Substitutions in a minibinder against a haloacid dehalogenase

The target is a haloacid dehalogenase from Candidatus Daviesbacteria.

Target sequence: MKECLSSRARVFDFDDTLIGREVFTRVSGLVMGRIRPHRSPNLTITDISQLSLNHNRVDTPINSLIERISFEFHARRNVYPGVVGAFEKLVADGTDIYGNTGRSHKAHWVDMTEETLHRGRVAEYFRGVFYTPDGVRTAVSKAHALLGLAEQYEEVEFDDDDPRTARFIAKLFPNIKVNLIQHGSTGLLVSRSELDELPNLKRVAVFSGR

Starting binder sequence: MAFRYKPKTKFGKENRENLARLISEYVGDPSAEEFQRFFSILYVTNLTPAQREIEKKFLQLLDKLEDKIEEEEEEE

This is the structural model for those sequences.
Amino acid sequence: MKECLSSRARVFDFDDTLIGREVFTRVSGLVMGRIRPHRSPNLTITDISQLSLNHNRVDTPINSLIERISFEFHARRNVYPGVVGAFEKLVADGTDIYGNTGRSHKAHWVDMTEETLHRGRVAEYFRGVFYTPDGVRTAVSKAHALLGLAEQYEEVEFDDDDPRTARFIAKLFPNIKVNLIQHGSTGLLVSRSELDELPNLKRVAVFSGR
Amino acid sequence: MAFRYKPKTKFGKENRENLARLISEYVGDPSAEEFQRFFSILYVTNLTPAQREIEKKFLQLLDKLEDKIEEEEEEE
């Protein structure tokens, strides 16, 4: 029997929200990347994540050279140091944690991403992770996943660093709290007046060095 | 009780209704039957080919919605 879901879900984008591109994080990722962690038994993607976008799992990439370069670049990125502490507080508060990433649903992207989460000691906190099928735009994939989660929870909160995605989600789902995550100066991409029109959308400044 | 693709919470119902309103406003009305089909497949673990076509149409509709919202924002 599946365990009951809590009443609240917190949903996180990965790149530039939980997983960094900063030089400090990059150097740390290179060191950690040389030691491959023992792969825990895989987290079973929840029924919710499998229900949404399950059928584009393909091992054969079309742009193998370009995709390979991108893959190697992403494989060296790491979870920001402060994420573990934040997740511990969320679990203590009774909140289910999900990922909702623009990263591909291809098996090698999923495996690499899980390794990154294990290396950052956050993998066990996730109840599920939604990945983006090839051919689907990231914001659309994320909205589709959030719609499914909203059917199962009494409260959903979503964190993303991309102002366009955050605004789209906030407009579609006025009762989902959307946090636009800013590491430094990314707030220059979305005007203040656009953000002020959506009461459920807020900027959240995060000190990524901690 | 037969499994049905109805929202389990007031929260889910409000989100479904707002999405329907936005699609009608920016893109145009799908039929009520088509809308029900979009939501009925959210929980299906293994989509049939027909269900995959429904999911594709839903994602395309969300694509159009994103485009229309961005067009309106750029005009202002």

All structures and outcomes come from computational prediction, and none is measured.

1. Problem: The starting binder is the template. Its F39 (helix 2) contacts target L147, while in helix 3, R52 touches target H55, L59 meets target V140 and H144, and E73 pairs with target R167. How does F39->D/R52->Y/L59->M/E73->K fare?

Solution: It underperforms badly in silico, with no reliable pose. Charging a hydrophobic contact and reversing a salt bridge are plausible but unseparated causes.

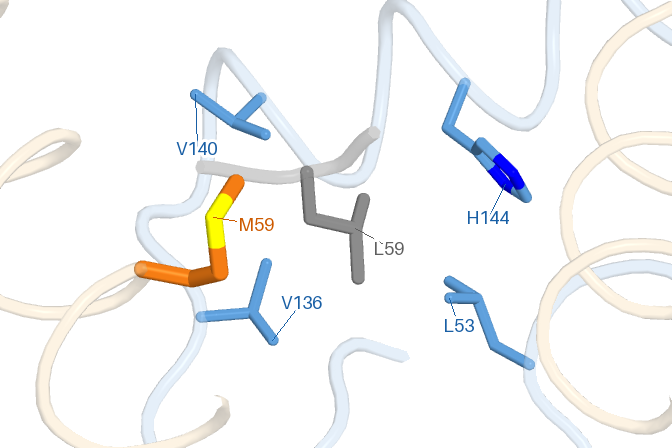
L59->M on the template's pose near target V136, V140 and H144, with old side chains gray, new ones orange and target residues blue. Only one of the repeated predictions is pictured each time, with dashes for its possible hydrogen bonds; some don't hold up in repeat predictions, and the text doesn't count them.

2. Problem: Binder G12 grazes target A150 and E151, E14 hydrogen-bonds to target N175, loop residue N46 has no lasting contact, and D67 pairs with target R137. What does G12->R/E14->R/N46->G/D67->F do?

Solution: Predicted binding is much weaker, and the pose is uncertain. Arginine may crowd the space glycine leaves, and phenylalanine cannot keep the salt bridge.

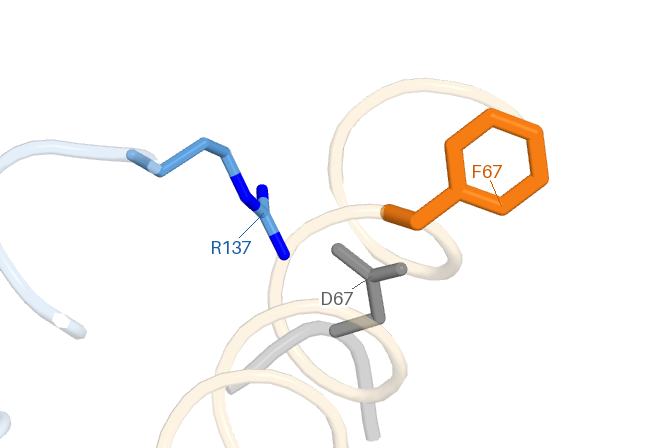
D67->F on the template's pose, beside target R137.

3. Problem: E14, in binder helix 1, hydrogen-bonds to target N175. What follows from E14->K?

Solution: Predicted binding is essentially unchanged, and the template stays. Lysine only brushes target N175, suggesting that the hydrogen bond is dispensable.

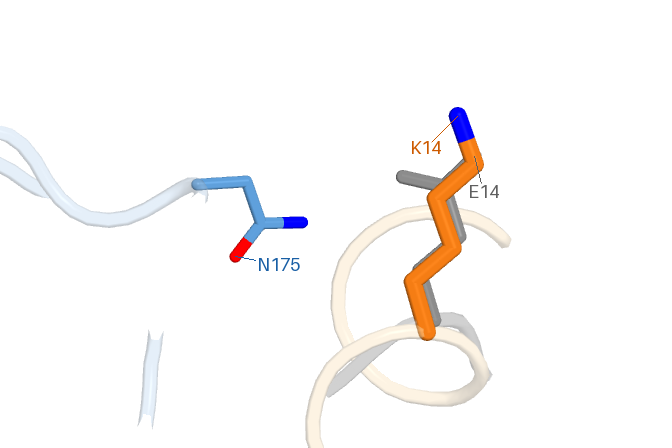
E14->K beside target N175.

4. Problem: L59, in binder helix 3, rests against target V140 and H144. How does L59->T compare?

Solution: The variant underperforms in silico. Threonine touches target V136 instead, and new contacts from binder K6 to target Q152 and binder D63 to target R137 do not compensate. The shorter, more polar side chain probably covers this patch poorly.

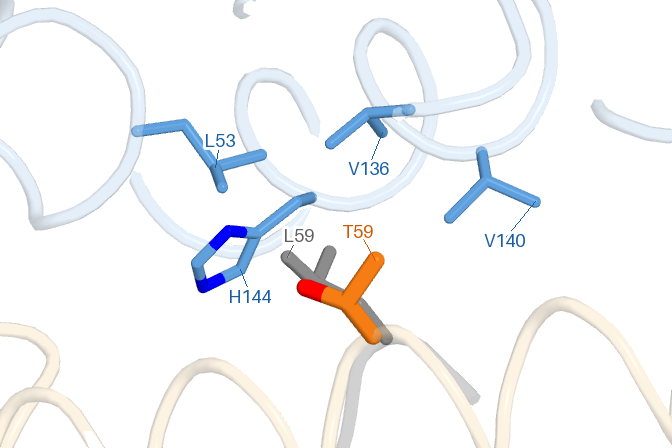
L59->T among target L53, V136, V140 and H144.

5. Problem: Binder N15 touches target F173 and hydrogen-bonds to N175. Binder F39 meets target L147, Y43 meets target E151 and Q152, and L59 meets target V140 and H144. What about N15->S/F39->L/Y43->F/L59->N?

Solution: Predicted binding is far weaker, with no dependable pose. A polar residue at binder position 59 is again suspect, though the other substitutions may contribute.

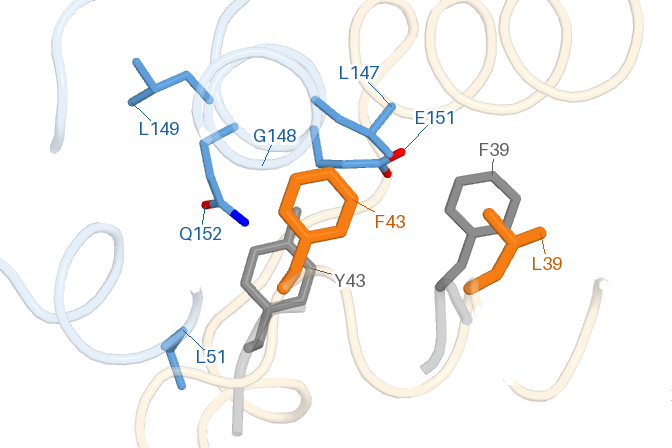
Y43->F/F39->L on the template's pose, near target L147, E151 and Q152.

6. Problem: Binder F11 nestles among target A150, E154 to V156, N175 and I176. Binder R16 pairs with target E151, D63 pairs with target R137, and I69 touches target F168 and K171. How does F11->W/R16->D/D63->Y/I69->D perform?

Solution: It underperforms heavily in silico and cannot be placed reliably. Tryptophan may overfill the pocket, D16 may repel target E151, and D69 replaces a hydrophobic contact with a charge.

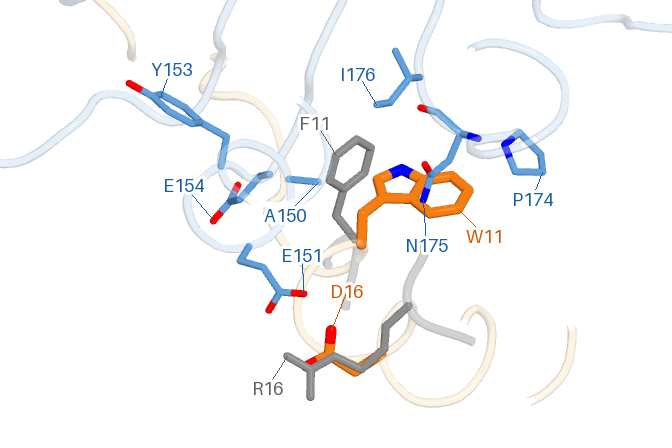
F11->W/R16->D on the template's pose, near target A150, E151 and N175.

7. Problem: Binder Y26 hydrogen-bonds to target K171, L42 touches target L147 and E151, L62 covers target V140 and H144, and E73 pairs with target R167. What comes of Y26->N/L42->M/L62->A/E73->I?

Solution: Much weaker binding is predicted, without a trustworthy pose. Shrinking binder L62 and removing the salt bridge could both cost, but neither is tested alone.

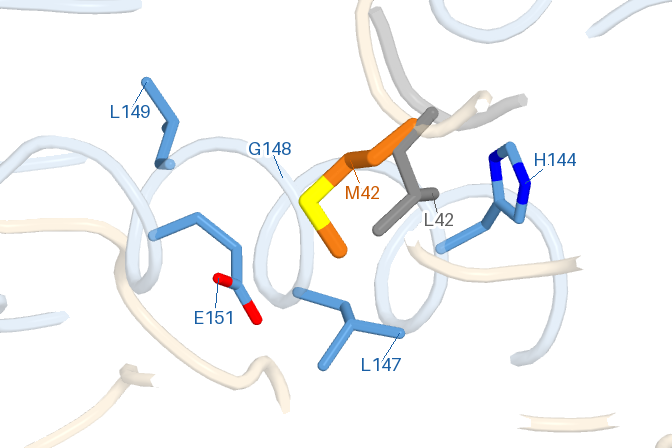
L42->M on the template's pose, near target H144, L147 and E151.

8. Problem: E66, in binder helix 3, forms a salt bridge with target R137 and lies against target F168. What is the effect of E66->Q?

Solution: The variant outperforms by a wide margin in silico and becomes the template. Glutamine rests against both target residues, and binder E70 now touches target R164. A neutral amide is probably easier to bury beside an aromatic ring than a carboxylate, especially with binder D63 and D67 already balancing the arginine's charge.

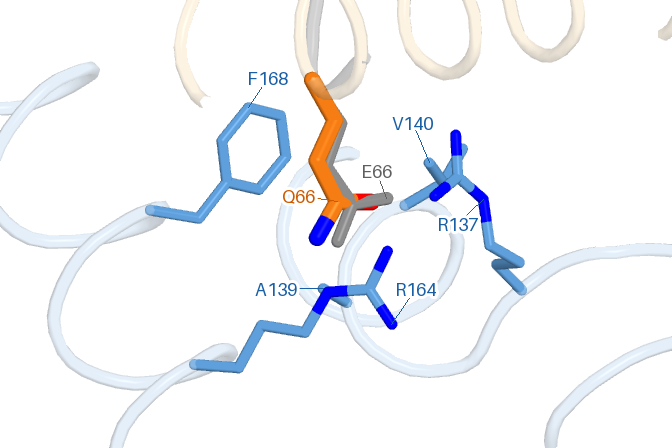
E66->Q with target R137, R164 and F168.

9. Problem: Binder N15 contacts target F173 and N175, I41 and L47 have no lasting target partners, and D63 pairs with target R137 and touches V140. How does N15->S/I41->R/L47->V/D63->Y fare?

Solution: Predicted binding is far weaker. S15 keeps its partners, R41 and V47 find none, and Y63 trades the salt bridge for packing and hydrogen bonding at target R137. The pose shifts: binder T9 and G12 gain hydrogen bonds to target A150, but L19 leaves target L147 and L62 leaves target H144. The bulky tyrosine may drive this movement.

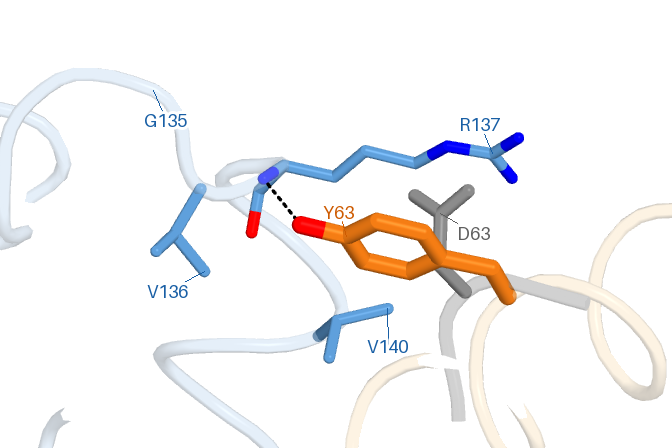
D63->Y beside target V136, R137 and V140.

10. Problem: Binder P7 touches target E151, with which R16 forms a salt bridge. Binder L42 meets target L147 and G148, and E55 meets target H144. What does P7->E/R16->M/L42->V/E55->D do?

Solution: It underperforms in silico. E7 and M16 merely graze the target, V42 keeps only target L147, and D55 hydrogen-bonds to target H144. Binder T9 loses its bond to target Y153, and L59 leaves target V140. The missing salt bridge and thinner packing are likely costs.

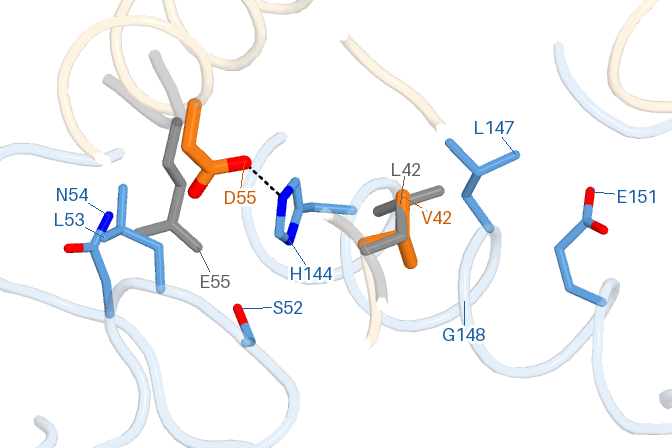
L42->V/E55->D near target H144, L147 and G148.

11. Problem: Binder loop residue Y43 lies against target E151 and Q152, R52 grazes target N56, and I41 and L47 lack lasting contacts. How does I41->V/Y43->H/L47->K/R52->H compare?

Solution: It roughly matches the template in silico and is not kept. H43 retains both partners, adds target G148 and hydrogen-bonds to Q152, which binder K6 also touches. The other new residues make no lasting target contact, which may explain their tolerance.

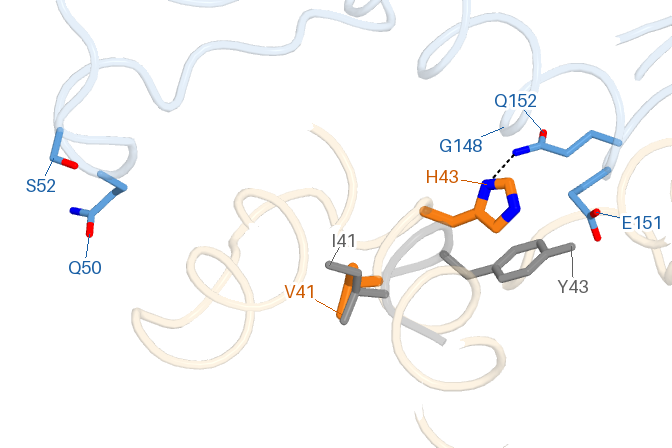
Y43->H/I41->V near target G148, E151 and Q152.

12. Problem: Binder M1 has no lasting contact, K6 brushes target E151, and D63 and E73 pair with target R137 and R167, respectively. What follows from M1->R/K6->Y/D63->R/E73->D?

Solution: Predicted binding barely changes, so the template stays. R1 and Y6 remain peripheral, and D73 pairs with target R167 and K171. R63 lies against target R137 despite their like charges, so the original salt bridge appears nonessential, although D73 may offset its loss.

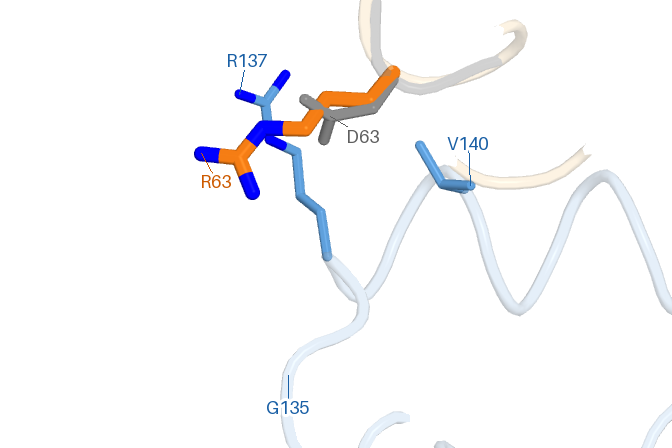
D63->R beside target R137 and V140.

13. Problem: P7, in the binder's opening loop, touches target E151. What does P7->A do?

Solution: In silico it makes little difference and is not kept. Alanine hardly reaches target E151, suggesting that proline's contact and rigidity contribute little.

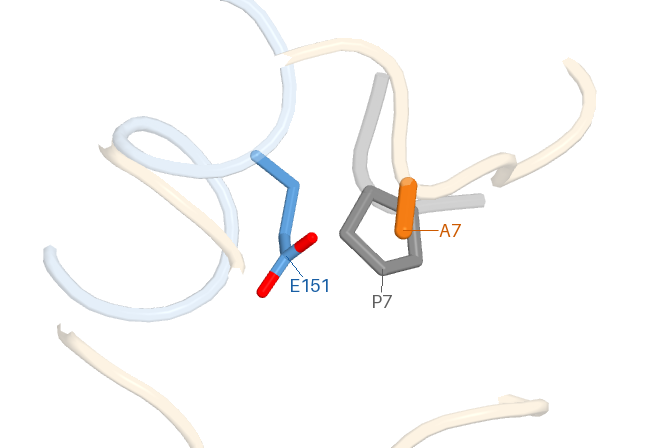
P7->A beside target E151.

14. Problem: Binder F11 fills the pocket around target A150, V156 and I176, with a backbone hydrogen bond to N175. Binder E14 also bonds to target N175, Y43 touches target E151 and Q152, and D63 pairs with target R137. How does F11->L/E14->Q/Y43->L/D63->S perform?

Solution: Predicted binding is stronger, and this becomes the template. L11 fills the same pocket without the backbone bond, Q14 bonds to and rests against target N175, L43 moves to target L51 and G148, and S63 keeps a backbone bond to target R137.

Binder T9 switches its hydrogen bond from target Y153 to A150, whose backbone G12 also engages. Binder N15 loses its bond to target N175, and L62 leaves target H144. The leucines may fit better, but no substitution is isolated, and similar changes at T9, G12 and L62 accompany the loss in variant 9, so those contacts do not explain the gain.

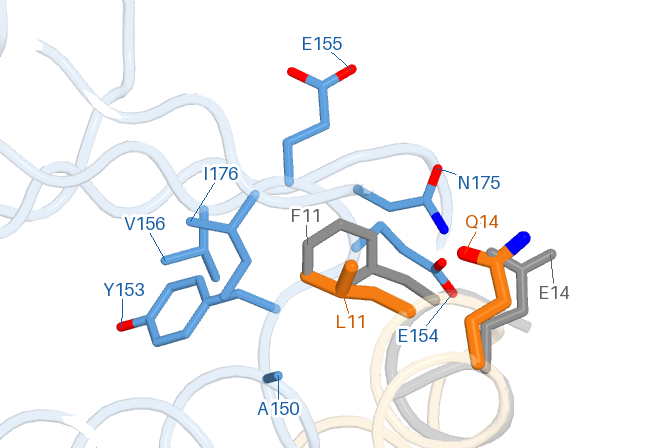
F11->L/E14->Q near target A150, V156, N175 and I176.

15. Problem: F39, in binder helix 2, lies against target L147. What comes of F39->Y?

Solution: The variant is about level with the template in silico and is not kept. Tyrosine touches target E151 instead, and binder L43 gains target F130, perhaps an even trade.

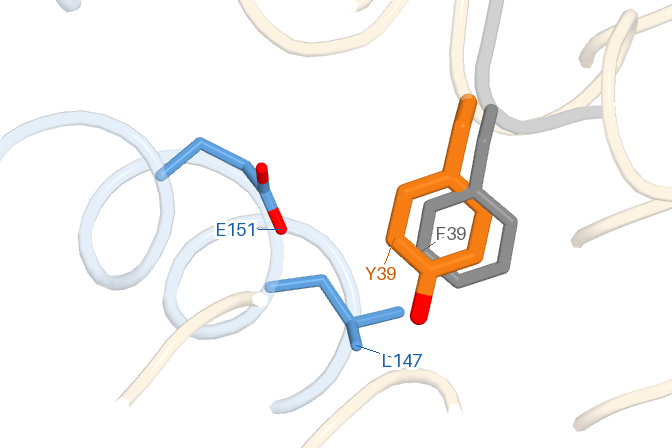
F39->Y beside target L147 and E151.

The best design overall is variant 14, carrying F11->L/E14->Q/Y43->L/D63->S/E66->Q. It far outperforms the starting binder in silico, with a confidently predicted interface.

Final binder sequence: MAFRYKPKTKLGKQNRENLARLISEYVGDPSAEEFQRFFSILLVTNLTPAQREIEKKFLQLLSKLQDKIEEEEEEE

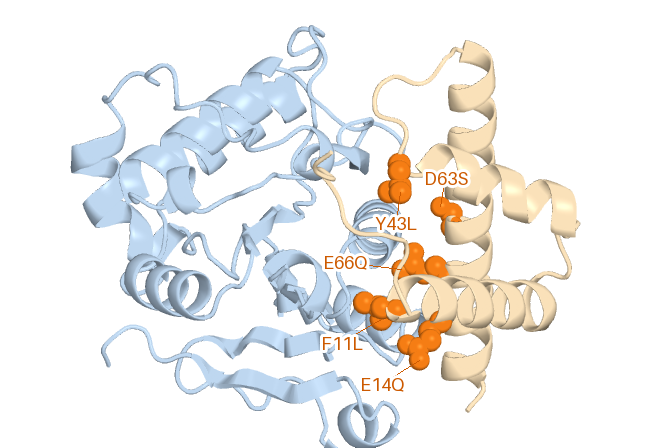
The final complex, with the target pale blue, the binder pale orange and side chains that differ from the start as orange spheres.

The predictions favor hydrophobic coverage of target V140, H144, L147 and L172, supplied by binder L19, L22, F39, L42, F58, L59, L62 and L65. Leucine suits binder position 11, in the pocket by target V156 and I176, with neighboring T9 and G12 hydrogen-bonding to target A150. The clearest preference is for neutral glutamine over glutamate at binder position 66, between target R137 and F168. The best design retains salt bridges from binder R16, D67 and E73 to target E151, R137 and R167, respectively, though their individual worth is untested. Binder positions 7 and 14 tolerate change, and position 39 accepts tyrosine.

The predictions disfavor a short, polar side chain at binder position 59. More tentatively, since the evidence comes from combined substitutions, they argue against extra bulk at binder positions 11 and 12, tyrosine at 63, smaller residues at 42 and 62, aspartate at 39 or 69, and removing the charge pairs at 16, 67 and 73.